Side-chain swaps in a minibinder for an Rrf2 family regulator

The target, an Rrf2 family transcriptional regulator from Christensenella, or possibly one domain of it: MKLQLATDYAIRILCYLHEHNNRLTTAADLSKELGITYLYFMKISGYLKQSGLLKSVQGCNGGYQLAKTAENISLYDVVKVIEGDITLNRCLEEDRFCSRDATEQCSMHRFLKNLQQELISKLDTLNISQLCEQY

The starting binder, 91 residues long: SSEELEINLIAYREAMKNGDDDGARRALKSIRKILKEGGKEAFKELAKVMIENKIPIITAIFIVMFLFEDADEEQMKYLPELYKEVDKANQ

The two are predicted to dock like this:
Amino acid sequence: MKLQLATDYAIRILCYLHEHNNRLTTAADLSKELGITYLYFMKISGYLKQSGLLKSVQGCNGGYQLAKTAENISLYDVVKVIEGDITLNRCLEEDRFCSRDATEQCSMHRFLKNLQQELISKLDTLNISQLCEQY
Amino acid sequence: SSEELEINLIAYREAMKNGDDDGARRALKSIRKILKEGGKEAFKELAKVMIENKIPIITAIFIVMFLFEDADEEQMKYLPELYKEVDKANQ
């Protein structure tokens, strides 16, 4: 299950940096503290860097730090970066479609879209600073 | 059974805490199997177990999203109720 594990570690990376006053921290130290392989850390941090949630400083005294304050990074921001667009079911995917003419057979489509929006809204109200208190 | 759900929920949390991807996946798959066999009552029991174990709302969201990936039509009716019960208890 890709969504849970990668997103969970992404949150742990961001929380670690927040809790350590956003001090530059090496990939080696972060992977060690999180208990993951260096290669897995590089994959997750790559997504976070590309999206502007994390930045790195090159060189022997370099490392990683938050690009935005923890209060300005929502859980939805992290989930979207790692998993892309959130879909609860393949019927809701952009390239999959329940036609309007089949709406009686796809009343589930409307139900799922509403639930998806509710979950997205909840994810968007949670920020990294709040999540770190639960971690 | 309620006890079986709790055992797997605890196992899931320990696996996530330790970065044990295989363990976390196994625990969630076991919960999914129990829900498929127990129907509506199993969903009510999972909600109760999650509330009793003080499962954070973020963890509940992850579990619900996992269960939705392979949910049939019947389970899709029960999953929103599960989420709402746990969310209400976390307020």

The site is largely hydrophobic. Binder helix 4 lies against the target's Met1, Leu3, Gln4, Leu75, Leu88 and Leu123, while helix 5 follows target Met108 through Lys122. Binder helix 1 meets target Gln4, Leu5 and Asp8. Every structure here is computed, and every verdict on binding is a prediction drawn from those structures, with nothing measured.

Each round makes its swaps in the binder and compares the result with the best design so far, initially the starting sequence.

Problem 1. Is Lys17→Ile + Met65→Phe bad news for predicted binding?

Solution. Yes, predicted binding suffers, and the pair is dropped. Binder Lys17, in helix 1, only grazes target Arg12, while Met65, in helix 4, rests against target Leu3. The variant cannot be placed reliably. A rigid ring may fit poorly where flexible methionine sits, but either swap could be responsible.

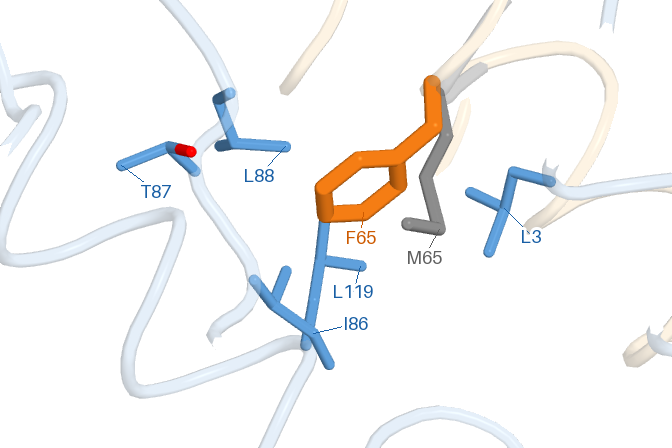
Met65→Phe, overlaid on the earlier design's pose near target Leu3, Leu88 and Leu119, with the old side chain gray, the new one orange and target residues blue. These views use one predicted model apiece and draw its polar contacts as dashes; a bond that most other predictions lack is treated as absent in the text.

Problem 2. What does Met65→Ile alone do to modelled binding?

Solution. It reduces modelled binding, so methionine stays. The contact with target Leu3 gives way to an uncertain docking. Isoleucine is also hydrophobic, but it is shorter and branches near the backbone, which suggests that reach and shape matter here.

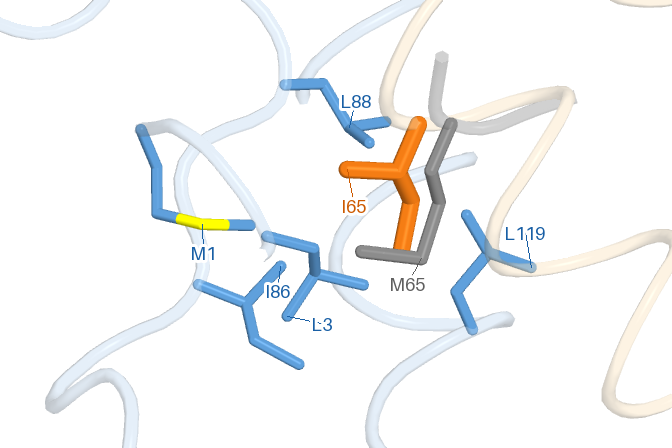
Met65→Ile beside target Met1, Leu3 and Leu88.

Problem 3. Should we expect Ala71→Val to boost binding?

Solution. No, expect a decline, and we keep alanine. Binder Ala71 sits in a loop at the edge of target Asn89. With valine, the complex has no dependable arrangement. So faint a contact does not explain the loss.

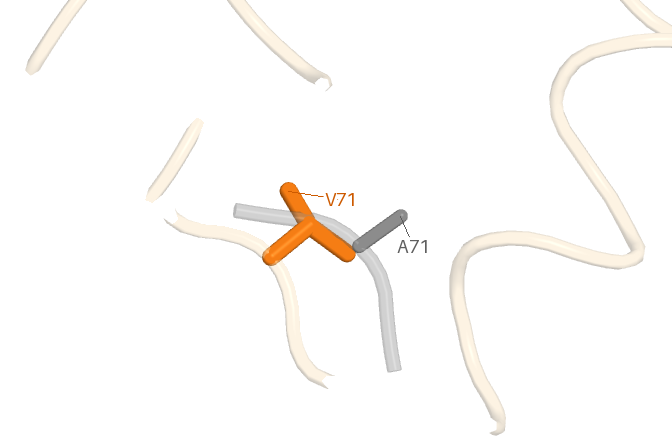
Ala71→Val, with no target residue near enough to draw.

Problem 4. Does Asn18→Phe + Met65→Tyr spell trouble for predicted binding?

Solution. Yes, predicted binding falls, and neither swap is kept. Binder Asn18, in helix 1, brushes target Tyr9, and Met65 leans on target Leu3. With two aromatic rings in their place, the binder's position is unresolved. This fits a preference for methionine at 65, although Phe18 may contribute.

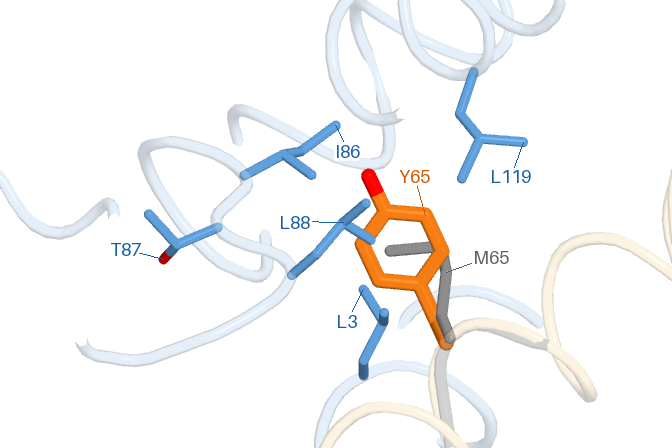
Met65→Tyr, overlaid on the earlier design's pose near target Leu3, Leu88 and Leu119.

Problem 5. How would you sum up the computed effect of Phe66→Ile?

Solution. Computed binding is weaker, so the starting design stands. Binder Phe66, in helix 4, lies against target Met1, whereas the isoleucine variant finds no trustworthy placement. A broad ring probably covers that methionine better than a compact, branched chain.

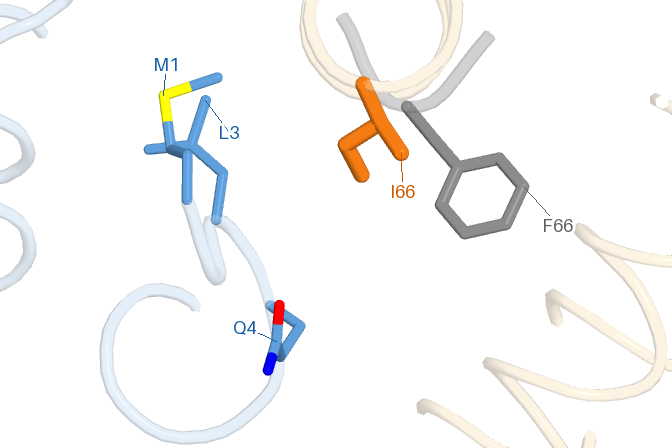
Phe66→Ile beside target Met1, Leu3 and Gln4.

Problem 6. Is Phe68→Leu + Lys84→Arg likely to strengthen binding?

Solution. Yes, a large boost is predicted, and this becomes the best design so far. In helix 4, binder Phe68 meets target Leu88, Leu112 and Leu115, while the smaller leucine keeps only Leu115. In helix 5, Lys84 hardly reaches target Glu118, but arginine forms a salt bridge with it. Elsewhere, binder Arg25 gains a hydrogen bond to the backbone of target Lys2, and binder Phe62 gains contact with target Met1. Easier seating and better charge pairing are both plausible, and we cannot divide the credit.

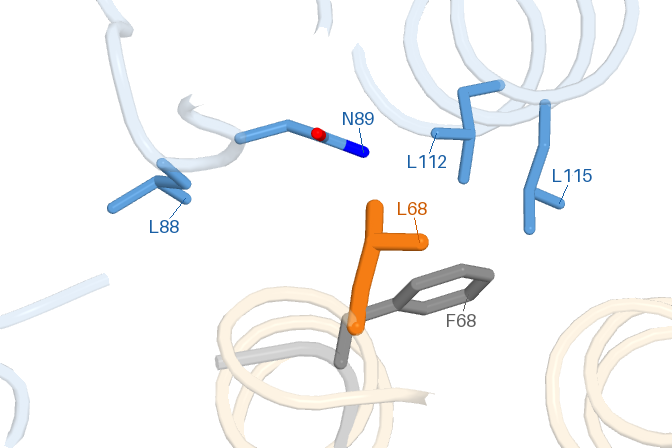
Phe68→Leu among target Leu88, Asn89, Leu112 and Leu115.

Problem 7. Will Asn18→Ser + Glu73→Leu hurt modelled binding?

Solution. Yes, modelled binding suffers, and we discard the pair. Serine skims target Tyr9 just as asparagine does. Binder Glu73, in helix 5, touches target Met108 and sits near the like charge of target Glu104. Leucine keeps the contact and removes the apparent repulsion, but binder Glu69 loses a hydrogen bond to the backbone of target Met1. That loss may outweigh any relief.

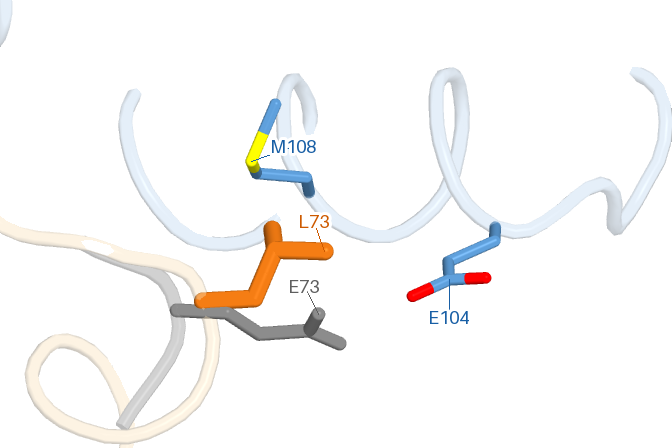
Glu73→Leu beside target Glu104 and Met108.

Problem 8. What is the predicted consequence of Glu69→Ser + Glu73→Asp?

Solution. Predicted binding is greatly reduced, and both glutamates stay. Binder Glu69, in helix 4, hydrogen-bonds to the backbone of target Met1, and Glu73 rests on target Met108. Both replacements are shorter and may fall short of these partners, though without a reliable docking we cannot tell which matters.

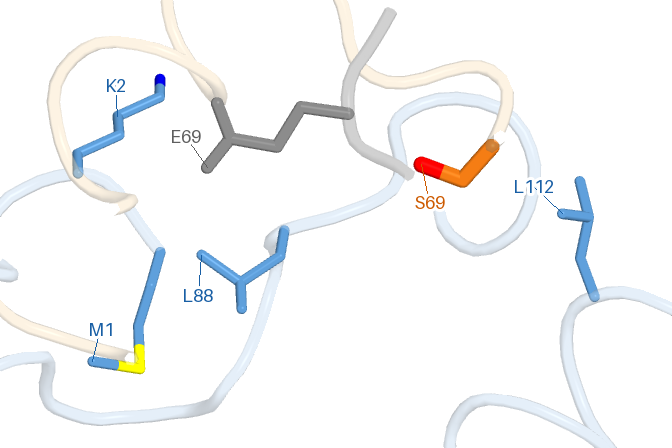
Glu69→Ser, overlaid on the earlier design's pose near target Met1, Lys2 and Leu88.

Problem 9. Should we expect a gain in binding from Glu69→Trp + Tyr83→His?

Solution. No, expect a steep decline, so the pair is set aside. Tryptophan lacks the carboxylate that Glu69 offers the backbone of target Met1. Histidine is smaller and more polar than binder Tyr83, which lies in helix 5 against target Glu118 and Leu119. The modelled arrangement becomes doubtful, and either change could be the cause.

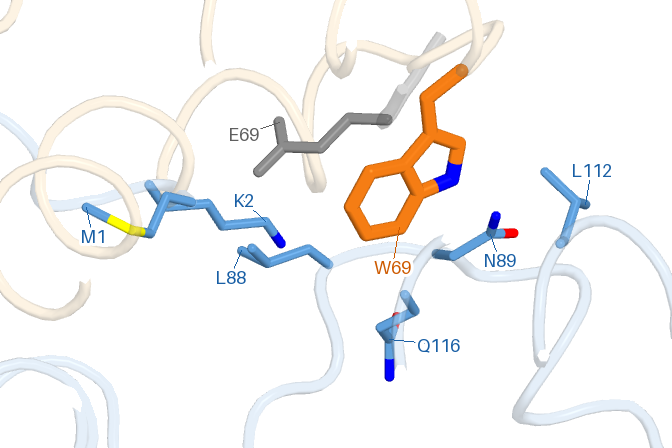
Glu69→Trp, overlaid on the earlier design's pose near target Met1, Lys2 and Leu88.

Problem 10. Is Glu69→Ile, by itself, bad news for predicted binding?

Solution. Yes, predicted binding suffers badly, and glutamate remains. An isoleucine side chain cannot hydrogen-bond to target Met1, and the variant has no secure placement. Together with the serine and tryptophan variants, this suggests that the position needs a long hydrogen-bond acceptor.

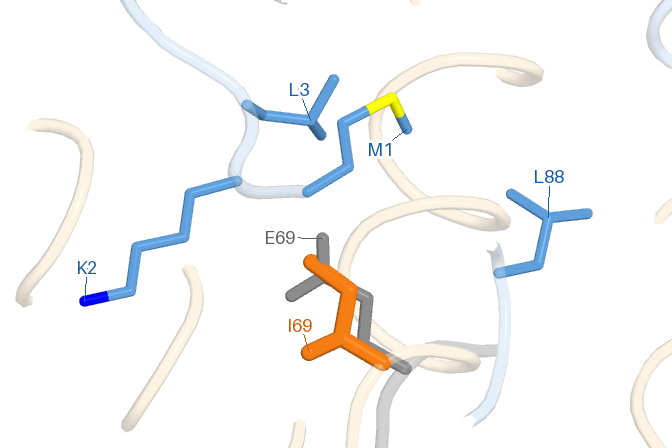
Glu69→Ile beside target Met1, Lys2, Leu3 and Leu88.

Problem 11. Where does Ile63→Glu leave computed binding?

Solution. Computed binding is much weaker, and the swap is dropped. Binder Ile63, in helix 4, has only a glancing contact with target Gln4, yet the glutamate variant cannot be docked with any certainty. The contacts do not explain this; perhaps a charge here disturbs the binder's own core.

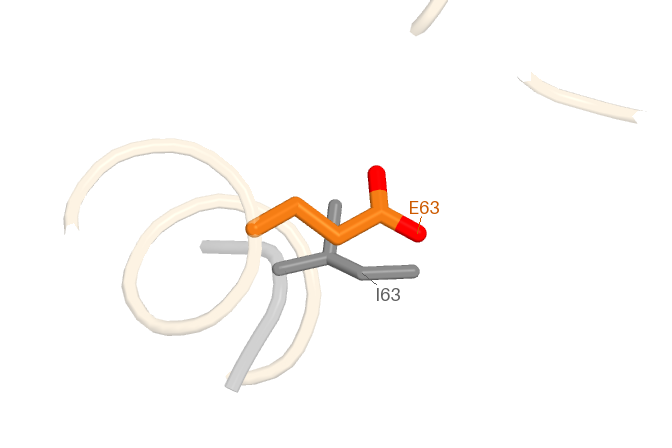
Ile63→Glu, with no target residue within drawing range.

Problem 12. Can we expect Glu73→Phe to improve binding?

Solution. No, a decline is predicted, so round 6 still holds the lead. Like leucine, phenylalanine keeps the contact with target Met108 and removes the negative charge near target Glu104. The contacts leave the loss unexplained, but they teach us that relieving an apparent repulsion need not help.

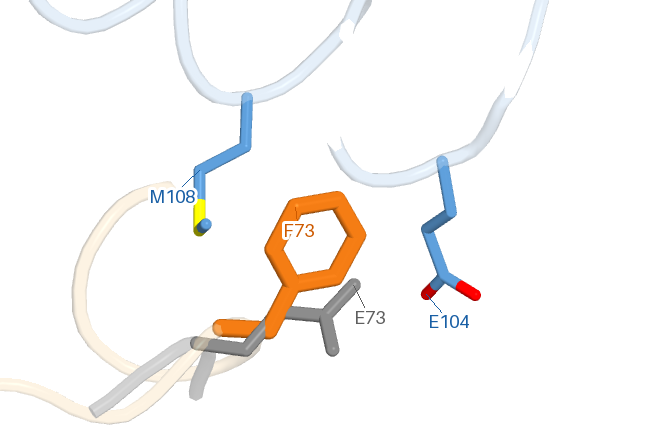
Glu73→Phe beside target Glu104 and Met108.

Problem 13. Does Glu73→Pro + Asp87→Glu set predicted binding back?

Solution. Yes, predicted binding weakens, and neither swap survives. Proline retains only a trace of the contact with target Met108. In helix 5, binder Glu87 preserves aspartate's salt bridge to target Lys122, but the longer chain also nears the like charge of target Glu118. Binder Phe62, Met65 and Tyr83 lose their packing with target Gln4, Leu119 and Glu118, respectively. Either swap might loosen the fit.

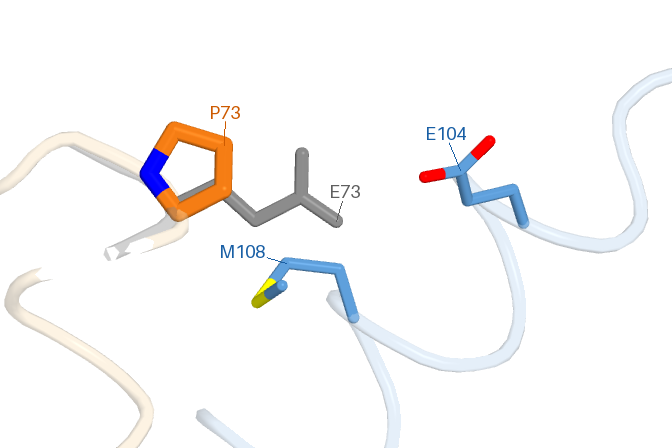
Glu73→Pro beside target Glu104 and Met108.

Problem 14. What is the modelled effect of Tyr83→Glu on binding?

Solution. Modelled binding drops sharply, and tyrosine stays. Its ring covers target Glu118 and Leu119, whereas the glutamate variant has no credible docking. An acid probably suits neither neighbor. With the histidine variant in mind, we infer a need for a large, mostly nonpolar ring.

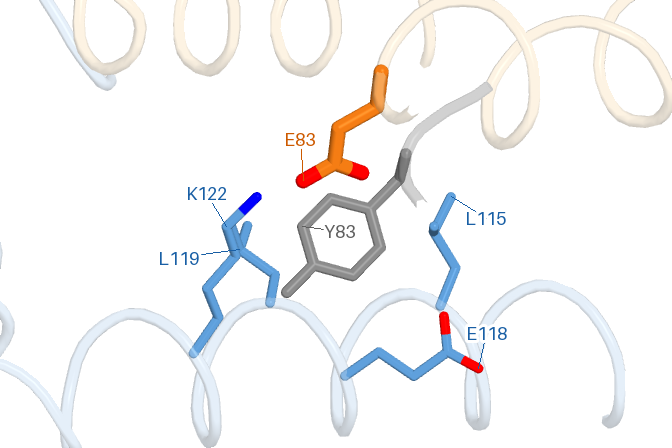
Tyr83→Glu among target Leu115, Glu118, Leu119 and Lys122.

Problem 15. Should we expect Ile58→Val to boost binding?

Solution. Yes, a boost is predicted, and this is now the best design so far. Binder Ile58, in helix 4, touches target Leu75, while valine touches both Leu75 and Leu131. One carbon fewer may let the helix nestle more closely. The gain comes although binder Lys17 and Gly19 lose backbone hydrogen bonds to target Arg12 and Tyr9, and binder Met65 parts from target Leu119.

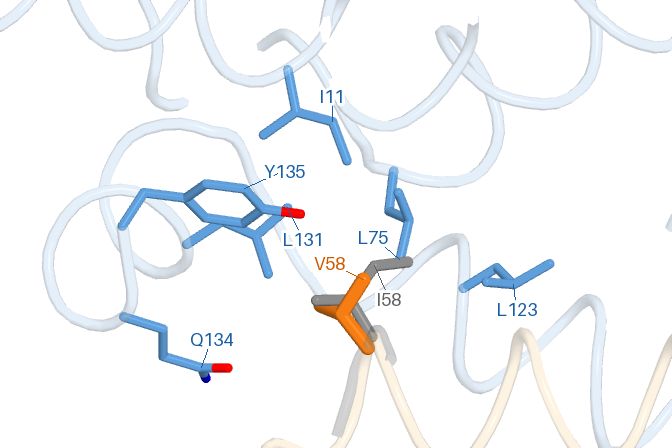
Ile58→Val among target Ile11, Leu75, Leu123 and Leu131.

Problem 16. Is Val58→Leu + Met65→Lys unwelcome news for computed binding?

Solution. Yes, computed binding suffers, so we keep the round 15 design. Leucine holds target Leu75 but loses Leu131. Binder Met65 now rests against target Met1 and Leu88, whereas charged lysine only skims target Thr87 and Leu88. The binder shifts: its Asp21 and Leu28 pick up target Met1, while its Phe62 loses that contact and its Met16 and Arg25 lose hydrogen bonds. Extra bulk at 58 and charge at 65 are both suspects.

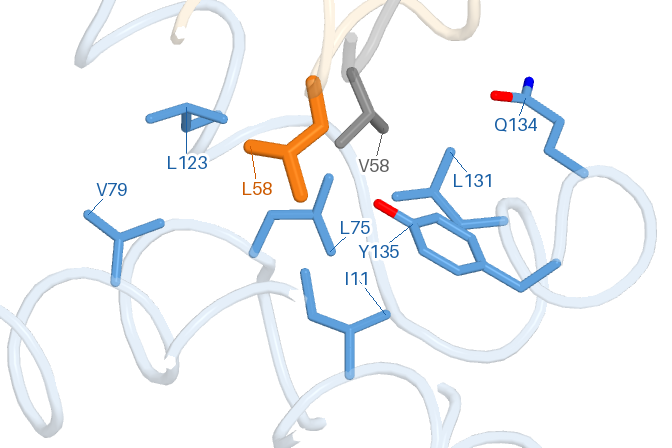
Val58→Leu among target Leu75, Val79, Leu123 and Leu131.

Problem 17. How would you sum up the predicted effect of Met76→Gly?

Solution. Predicted binding is enhanced, and this becomes the best design so far. Binder Met76, in helix 5, presses on target Met108 and Leu112, while glycine only approaches these and Phe111. In exchange, binder Val64, Met65 and Leu68 gain contacts with target Leu119, Leu123 and Leu112, respectively. Glycine usually costs a helix stability, but here removing the side chain seems to let helix 4 settle in.

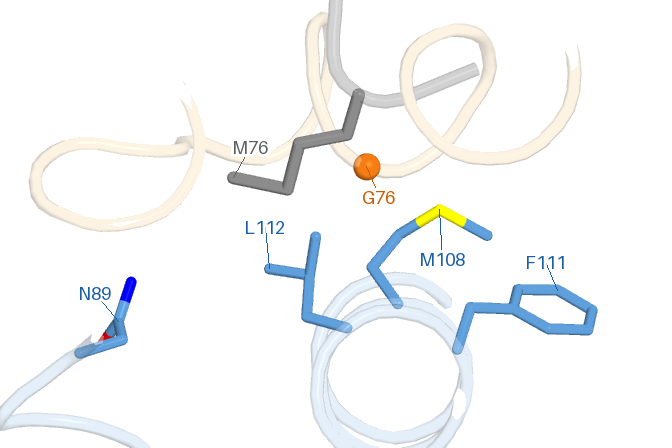
Met76→Gly near target Met108, Phe111 and Leu112.

Problem 18. Is Phe62→Leu likely to raise binding?

Solution. No, expect a large decline, and phenylalanine stays. In helix 4, binder Phe62 spans target Met1, Gln4, Thr7 and Asp8, with a backbone hydrogen bond to Gln4. Leucine retains only Thr7 and Asp8. Binder Tyr12 and Arg25 also lose hydrogen bonds to target Gln4 and Lys2, and a few new contacts nearby do not compensate. The ring appears to organize this whole corner.

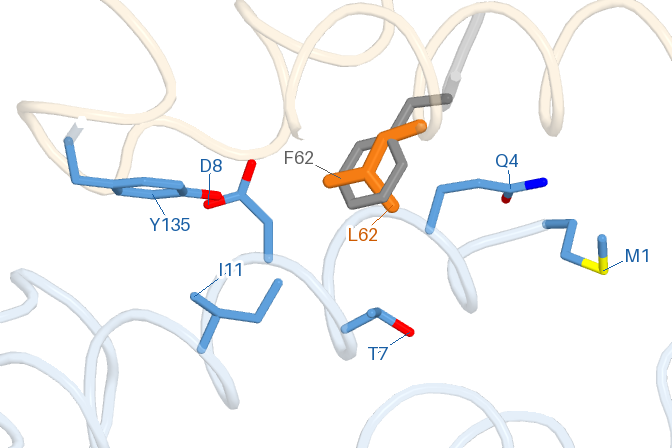
Phe62→Leu among target Met1, Gln4, Thr7 and Asp8.

The overall best comes from round 17 and carries Ile58→Val + Phe68→Leu + Met76→Gly + Lys84→Arg. Its interface is modelled with confidence, and its predicted binding is far better than that of the start.

The final sequence: SSEELEINLIAYREAMKNGDDDGARRALKSIRKILKEGGKEAFKELAKVMIENKIPIVTAIFIVMFLLEDADEEQGKYLPELYREVDKANQ

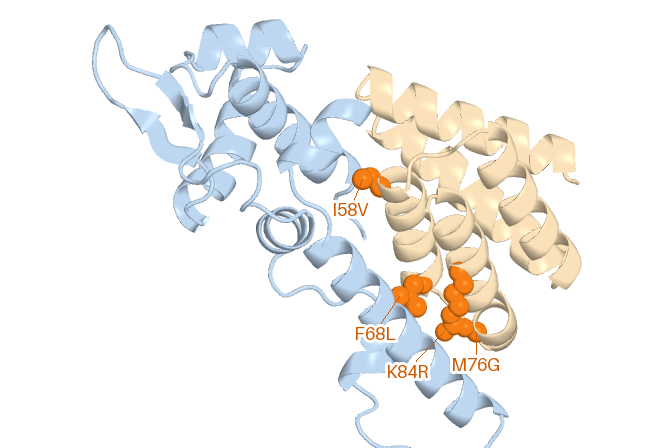
The whole final complex, with the target pale blue, the binder pale orange and the side chains that differ from the start as orange spheres.

What does this target want? The predictions favor a hydrophobic binder face with carefully sized side chains. That means aromatic rings at binder 62, over target Met1 through Asp8, at 83, over target Leu115 and Leu119, and at 66. It also means flexible methionine at 65, among target Met1, Leu88 and Leu123. Smaller residues are favored at 58, where valine meets target Leu75 and Leu131, and at 76, where glycine appears to make room.

Around that face, the predictions favor binder Glu69 bonding to the backbone of target Met1, and binder Asp87 pairing with target Lys122. Binder Leu68, against target Leu88 and Leu112, and Arg84, paired with target Glu118, are supported as a pair.

They argue against acids at binder 63 or 83, branching at 65, 66 or 71, and shrinking the ring at 62. They also favor leaving binder Glu73 alone, despite the like charge beside it.